The target was the transcription regulator AsnC/Lrp ligand binding domain-containing protein from Nitrospirota.

Target sequence, possibly a single domain: MARVYLLANVLPGKDVSIRDTMRGIKGVVNADVVTGHYDIIAVIEAENTSEIFDKILKKIRLIKGINRTETFVAVE

Starting minibinder: MSPKEEVERAIKRFRRDYPNATVREYKISDSVAAYVLDAPGILRPFAINDEKDLLFSFIFIEPKNKELYAQYVVNYAKDLQ

Backbone model:
Amino acid sequence: MARVYLLANVLPGKDVSIRDTMRGIKGVVNADVVTGHYDIIAVIEAENTSEIFDKILKKIRLIKGINRTETFVAVE
Amino acid sequence: MSPKEEVERAIKRFRRDYPNATVREYKISDSVAAYVLDAPGILRPFAINDEKDLLFSFIFIEPKNKELYAQYVVNYAKDLQ
């Protein structure tokens, strides 16, 4: 089981819609709008790290309105 | 501030914690470059555009296969184009 934490900044006014879009992607186990330097924190899980990259992060990249991301890959 | 200056600052900050770090640069397009910061026990790739915007970064602690993960991130950057 692999896990990553994705922090995203998004266009103003898009926080809730992007969070809801993220929540609809298989493998995104949680996503929240937060205060602070980033707008959204998402928790992503899959069987392995390749699956996260190949299937889940590519879908997140297709979401319009994400300005930048920083992704932390969990130590097993 | 130029993209080169932003990258140099990121490298300096990384080497403060990882003094033996190496840096690899990958030209993705005329306007996007990816960089891979590499030190024992850590890999930190990121991409920046010519307007100094950080597009993404990744942090891999104790990565099991650095070359594979660097390749994933370079391919991830190419998909921006």

All structures and binding outcomes here were computed, and none was checked by experiment.

The first mutant carried F56→Y in strand 4 of the binder, where the phenylalanine only grazed target T69. With this mutation, the binder ended up with far better predicted binding, and it became the working design. Y56 hydrogen-bonded to the backbone of target I66 and rested against target R68 and T69. Binder E6 and D53 also gained salt bridges to R68, although binder F58 and V73 lost some packing. The added hydroxyl probably anchored the ring and helped seat that end of the interface.

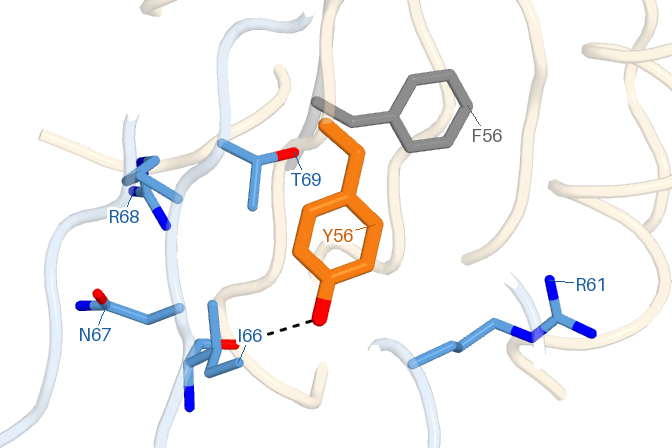
F56→Y beside target R61 and I66 to T69, with the old side chain gray, the new one orange and target residues blue. Only one of the repeated predictions is pictured each time, with dashes for its possible hydrogen bonds; the description keeps to bonds found in a majority of the models.

Y72→W enlarged a helix 2 residue that lay against target S50 and F53. Should this mutation be made, the prediction went, recognition would continue about unaltered, so Y72 stayed. The tryptophan kept both contacts and reached target T49, which binder Y69 stopped touching. That looked like an even trade.

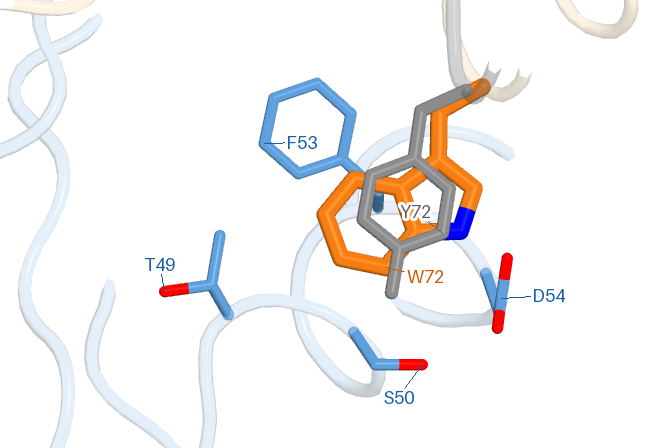
Y72→W with target T49, S50, F53 and D54.

L54→Q changed a strand 4 leucine that leaned on target N67. The modelled interaction lost a great deal of strength against the working design, and no reliable bound arrangement emerged. That left no new contacts to inspect, but a polar amide may have been a poor substitute for leucine's nonpolar packing.

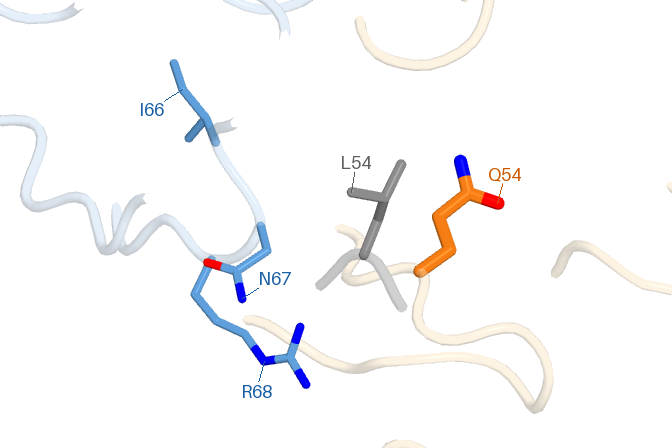
L54→Q laid onto the earlier design's pose, near target I66, N67 and R68.

R44→G removed the strand 3 side chain that formed a salt bridge with target E70. The binder ended up far worse in predicted binding and could not be placed on the target with confidence. Losing the charge pair was a plausible cause, though glycine could also have loosened the binder's own sheet.

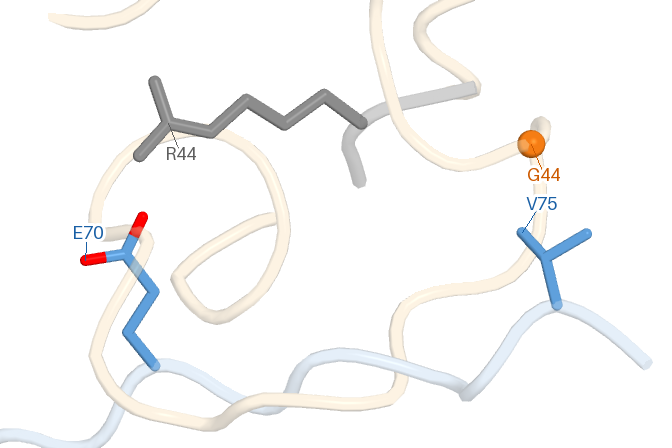
R44→G superimposed on the earlier pose, with target E70 and V75.

S57→Y and Y69→Q came together. S57, in strand 4, paired its backbone with target T69 and T71, while Y69, in helix 2, touched target T49. Should both be made, recognition was expected to deteriorate sharply. No dependable complex was found. A bulky ring at 57 might have obstructed the close approach that strand pairing needs, but the two effects were not separated.

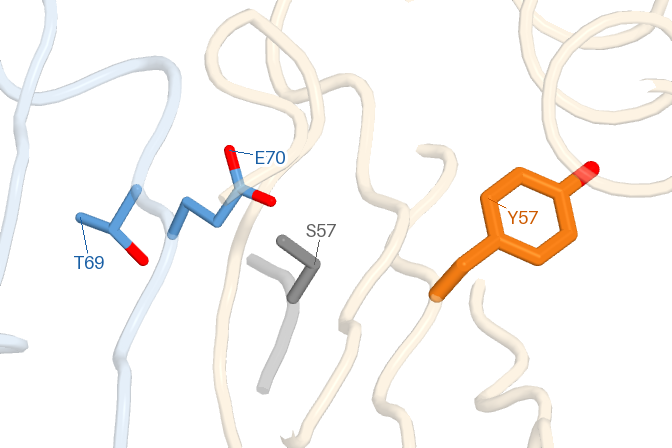
S57→Y overlaid on the earlier pose, beside target T69 and E70.

The next mutant combined D53→N in strand 4 with Y76→R in helix 2. Binder D53 had a salt bridge and a backbone hydrogen bond to target R68, and Y76 lay on target L57 and R61. The predicted interaction lost strength against the working design. N53 still hydrogen-bonded to R68, without the charge pair. R76 bonded to the backbone of target F53 and formed a salt bridge with target D54, but sat near the like charge of target K58. Binder D79 and L80 also let go of R61. The new polar contacts apparently did not repay the losses.

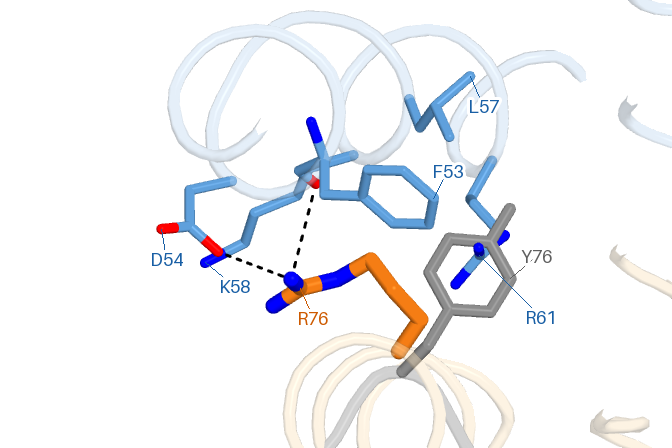
Y76→R among target F53, D54, L57, K58 and R61.

I59→R altered a strand 4 residue that packed against target E70 and F72 and paired its backbone with target T71 and V73. As for this mutation, the binder was predicted to end up binding worse. R59 kept the pairing and the F72 contact and gained a salt bridge to E70, while binder Y69 lost target T49. A compact nonpolar side chain probably suited the spot better, particularly with binder R44 already serving E70.

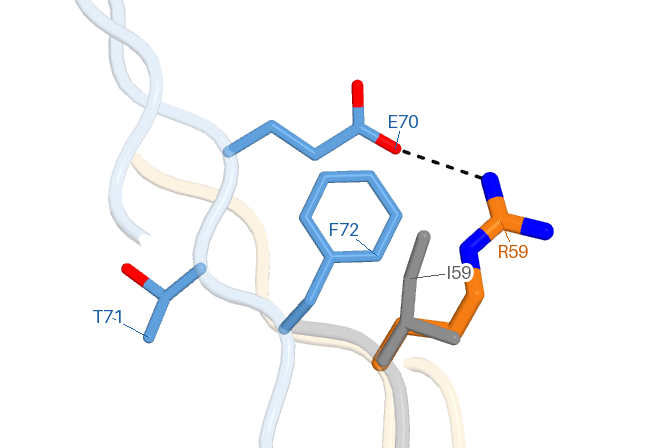
I59→R opposite target E70, T71 and F72.

K27→P was paired with Y76→W. K27, in strand 1, had no lasting target contact, and Y76 rested on target L57 and R61. With both made, recognition was predicted to improve, and both joined Y56 in the working design. P27 made no lasting contact either, and W76 kept the tyrosine's partners. Binder Y56 traded its contacts with target I66 and R68 for packing on R61, and Y72 left target S50. The broader indole may have covered the leucine and the arginine's aliphatic stem better, though an indirect effect of the proline could not be excluded.

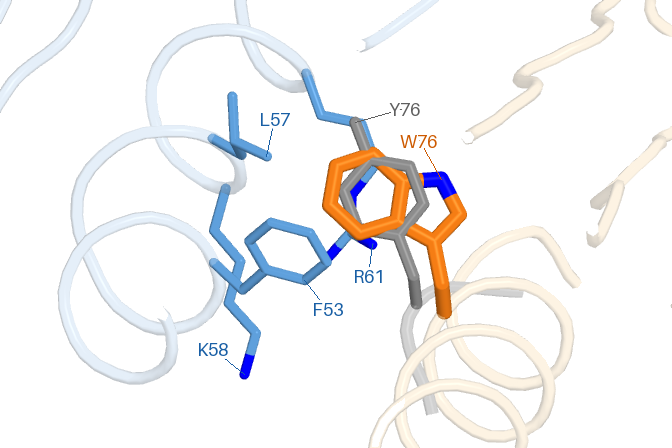
Y76→W with target F53, L57, K58 and R61.

F58→S and L68→Q followed. F58, in strand 4, sat against target F53 and T71, whereas L68, in helix 2, had no persistent target partner. The computed interaction was much weaker than the working design's. S58 hydrogen-bonded to T71 and Q68 stayed uninvolved, while binder I59 lost its backbone pairing with target V73. Removing the ring likely hollowed out the nonpolar centre of the interface, although Q68 may have contributed.

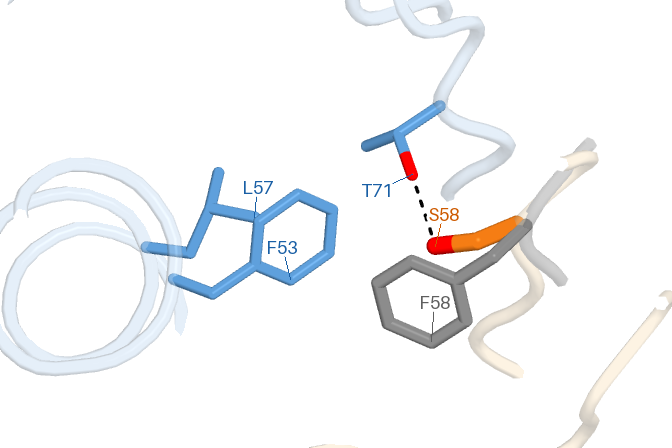
F58→S facing target F53, L57 and T71.

E6→I in helix 1 and D53→E in strand 4 changed both binder residues that formed salt bridges with target R68. The binder ended up with far worse predicted binding. I6 merely brushed R68, and E53 hardly reached target N67. Glutamate kept the charge but not the salt bridge, which suggested that geometry mattered as well as charge, though neither mutation was tested alone.

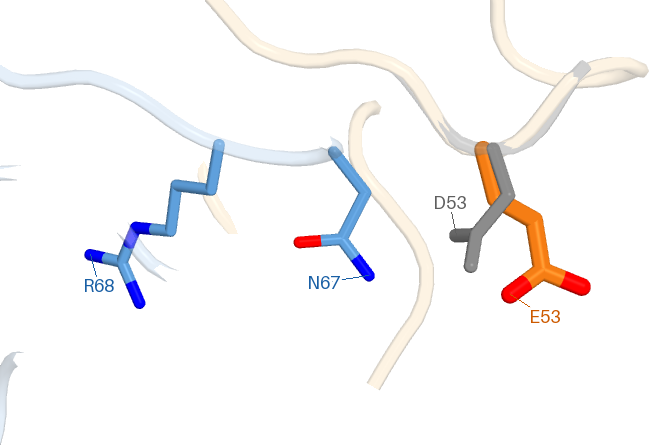
D53→E next to target N67 and R68.

F60→Y came with D79→Y. F60, in strand 4, contacted target F53 and V73, and D79, in helix 2, packed against target R61 and formed a salt bridge with it. Should this pair be introduced, recognition was expected to deteriorate greatly. Both tyrosines kept the packing, but the salt bridge vanished, and binder Y56 moved from R61 back to target I66. The lost charge pair and a hydroxyl in nonpolar surroundings were both possible costs.

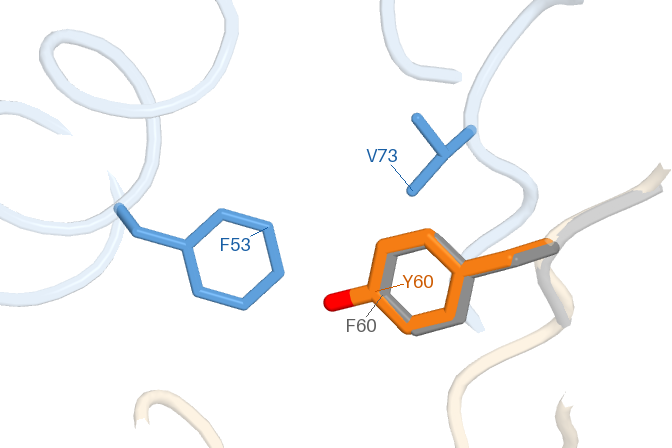
F60→Y against target F53 and V73.

F60→M and I61→F changed neighbours in strand 4, the former touching target F53 and V73 and the latter target V75. The modelled interaction kept roughly the strength of the working design, which stayed as it was. M60 held the same partners, while F61 only skimmed V75. New contacts elsewhere, including binder K64 on target E76 and binder Y69 on target F53, may have compensated. Methionine seemed an acceptable nonpolar stand-in, at least in this pairing.

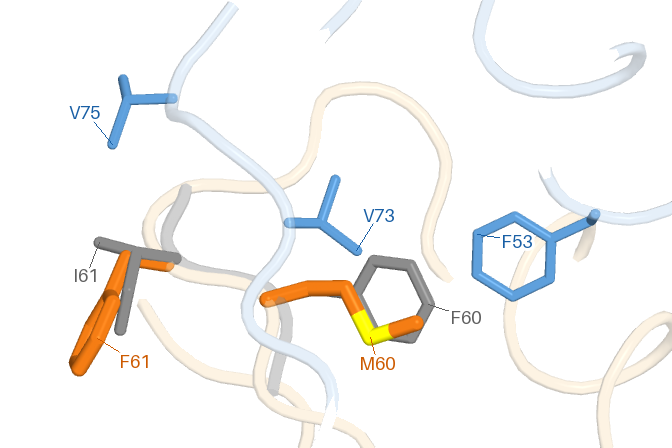
F60→M and I61→F with target F53, V73 and V75.

L54→H and D79→W replaced the leucine on target N67 and the aspartate paired with target R61. As for these mutations, predicted binding ended up far worse, with no trustworthy placement on the target. Either could have been responsible: histidine, like glutamine earlier, made position 54 more polar, and tryptophan could not supply a salt bridge.

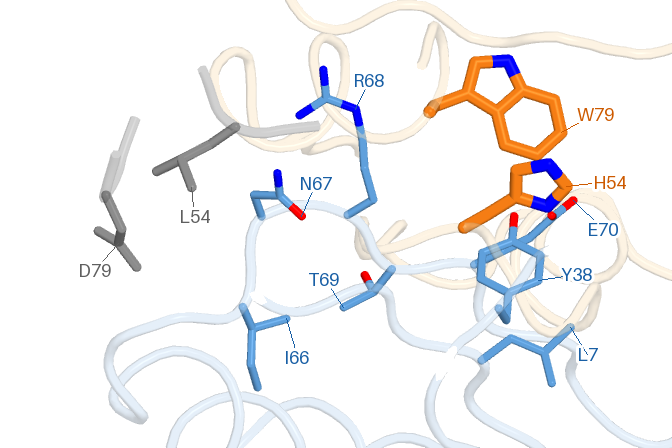
L54→H and D79→W laid onto the earlier pose, with target L7, Y38 and I66 to E70.

I59→T returned to the isoleucine lying across target E70 and F72. Should threonine go there, recognition was predicted to deteriorate. T59 preserved the backbone pairing and the F72 contact but no longer packed against E70. Both residues are beta-branched and comfortable in strands, so the loss of nonpolar surface seemed the likelier explanation.

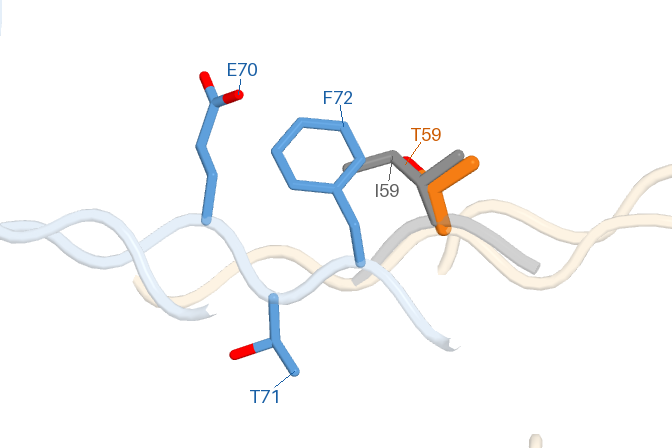
I59→T beside target E70, T71 and F72.

Y56→F and W76→Y restored two starting residues. Y56 had been touching target R61 and T69, and W76 target L57 and R61. The predicted interaction lost much of the working design's strength. Y76 kept its partners and added target F53, but F56 scarcely met T69, and binder E6 and D53 lost their salt bridges to target R68. This mirrored the first mutant and supported the idea that Y56 helped organize the contacts around R68. P27, still present, was evidently not enough alone.

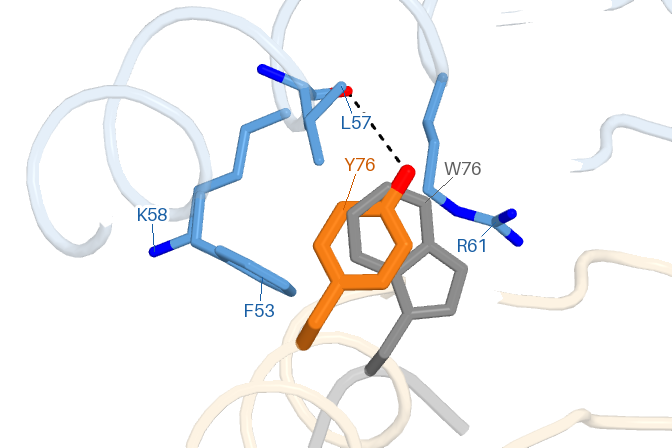
W76→Y near target F53, L57, K58 and R61.

D79→Y was then tried by itself, again replacing the acidic partner of target R61. The binder ended up with worse predicted binding. Y79 lay against R61 without a salt bridge, and binder Y56 lost touch with that arginine, so the charge probably mattered. The drop was smaller than when F60→Y came along, implying that Y60 had added a cost of its own.

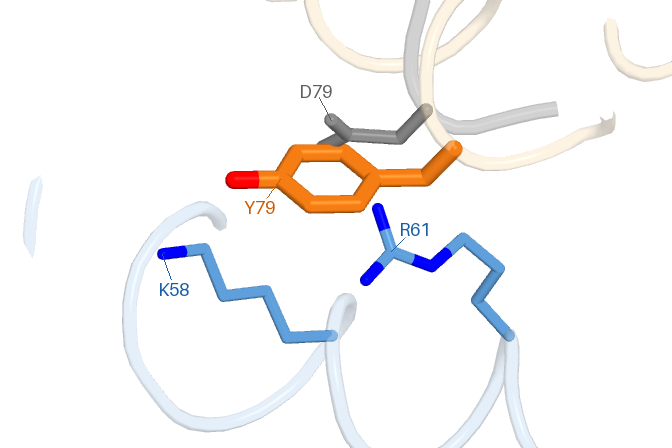
D79→Y with target K58 and R61.

I61→T and L80→Y changed the strand 4 residue on target V75 and a helix 2 leucine that by then barely reached target R61. With both made, recognition was expected to deteriorate severely. T61 still touched V75. Y80 packed against R61 and binder W76 gained a backbone hydrogen bond to it, while binder D79 lost its packing there. The contacts did not readily explain so large a drop, though polarity at 61 or crowding around the arginine might have.

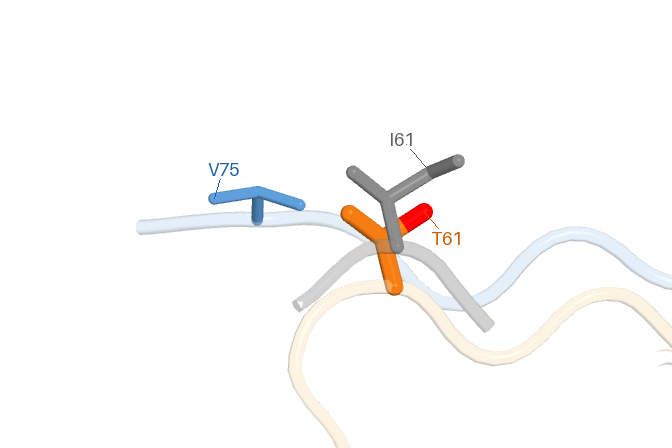
I61→T beside target V75.

I59→V was combined with Y69→I. Binder I59 lay on target E70 and F72, and binder Y69 on target T49. The modelled interaction gained strength over the working design, and both mutations were carried forward. V59 kept the isoleucine's packing and backbone pairing, I69 had no lasting target contact, and binder M1 gained a backbone hydrogen bond to target R68. Valine, shaped like threonine but nonpolar, plausibly fitted well, yet the contacts did not show which mutation brought the gain.

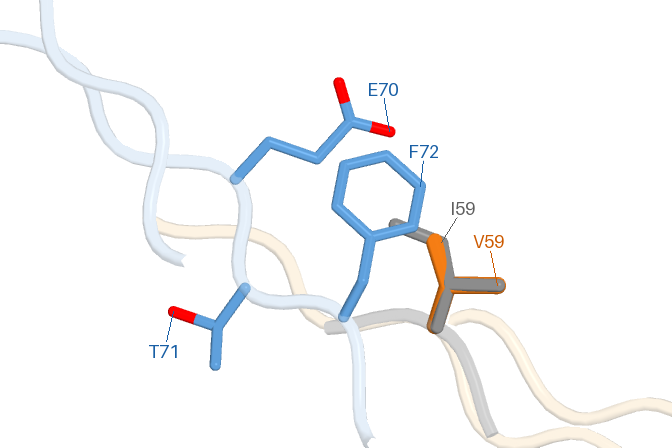
I59→V across from target E70, T71 and F72.

S57→Y and V59→L altered two strand 4 residues whose backbones together paired with target T69, T71 and V73, with V59 also touching target E70 and F72. The binder ended up far worse in predicted binding, and no convincing complex emerged. Both mutants containing Y57 had fared this way, which cast suspicion on its bulk, although it was never isolated and leucine also gave up the beta branch.

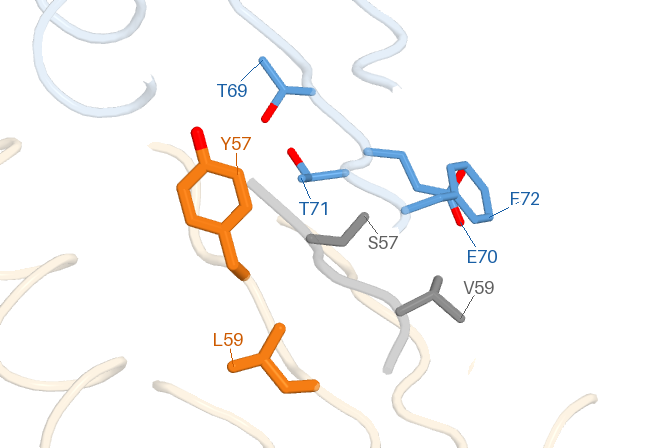
S57→Y and V59→L overlaid on the earlier pose, along target T69 to F72.

The best design overall carried K27→P, F56→Y, I59→V, Y69→I and Y76→W. It had a confidently modelled interface and was predicted to bind far better than the start.

Final sequence: MSPKEEVERAIKRFRRDYPNATVREYPISDSVAAYVLDAPGILRPFAINDEKDLLYSFVFIEPKNKELIAQYVVNWAKDLQ

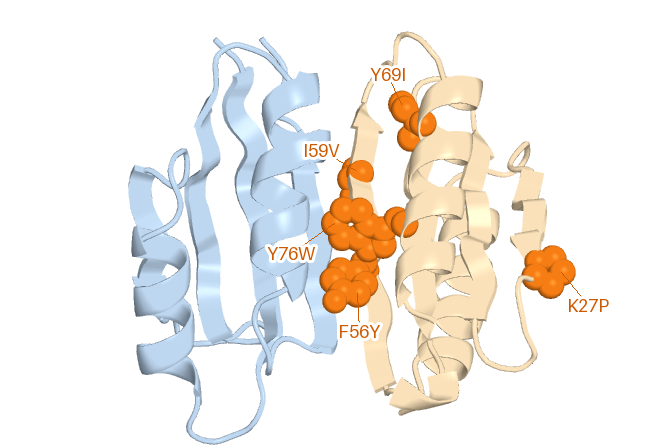
The final complex, with the target pale blue, the binder pale orange and side chains that differ from the start as orange spheres.

The predictions favored a binder that paired a strand with target N67 to V73 through the backbones of binder positions 55, 57 and 59. Along that strand they favored leucine at 54, tyrosine at 56, a small serine at 57 and a nonpolar, beta-branched residue at 59. Nonpolar side chains at binder 58, 60 and 61 covered target F53, V73 and V75. Helix 2 added aromatics, with tyrosine or tryptophan at 72 against target F53 and, in the best design, tryptophan at 76 over target L57 and R61. Around this core the predictions favored matched charges: binder E6 and D53 with target R68, binder R44 with target E70, and binder D79 with target R61.

The clearest things to avoid, from single mutations, were removing the binder's hydroxyl at 56, giving up R44 or D79, and putting polar residues at 54 or 59, even when that offered a new salt bridge. With less certainty, since they came in pairs, the predictions also disfavored bulk at 57, polar groups at 58, 60 or 61, arginine at 76, and changes to the acids around target R68.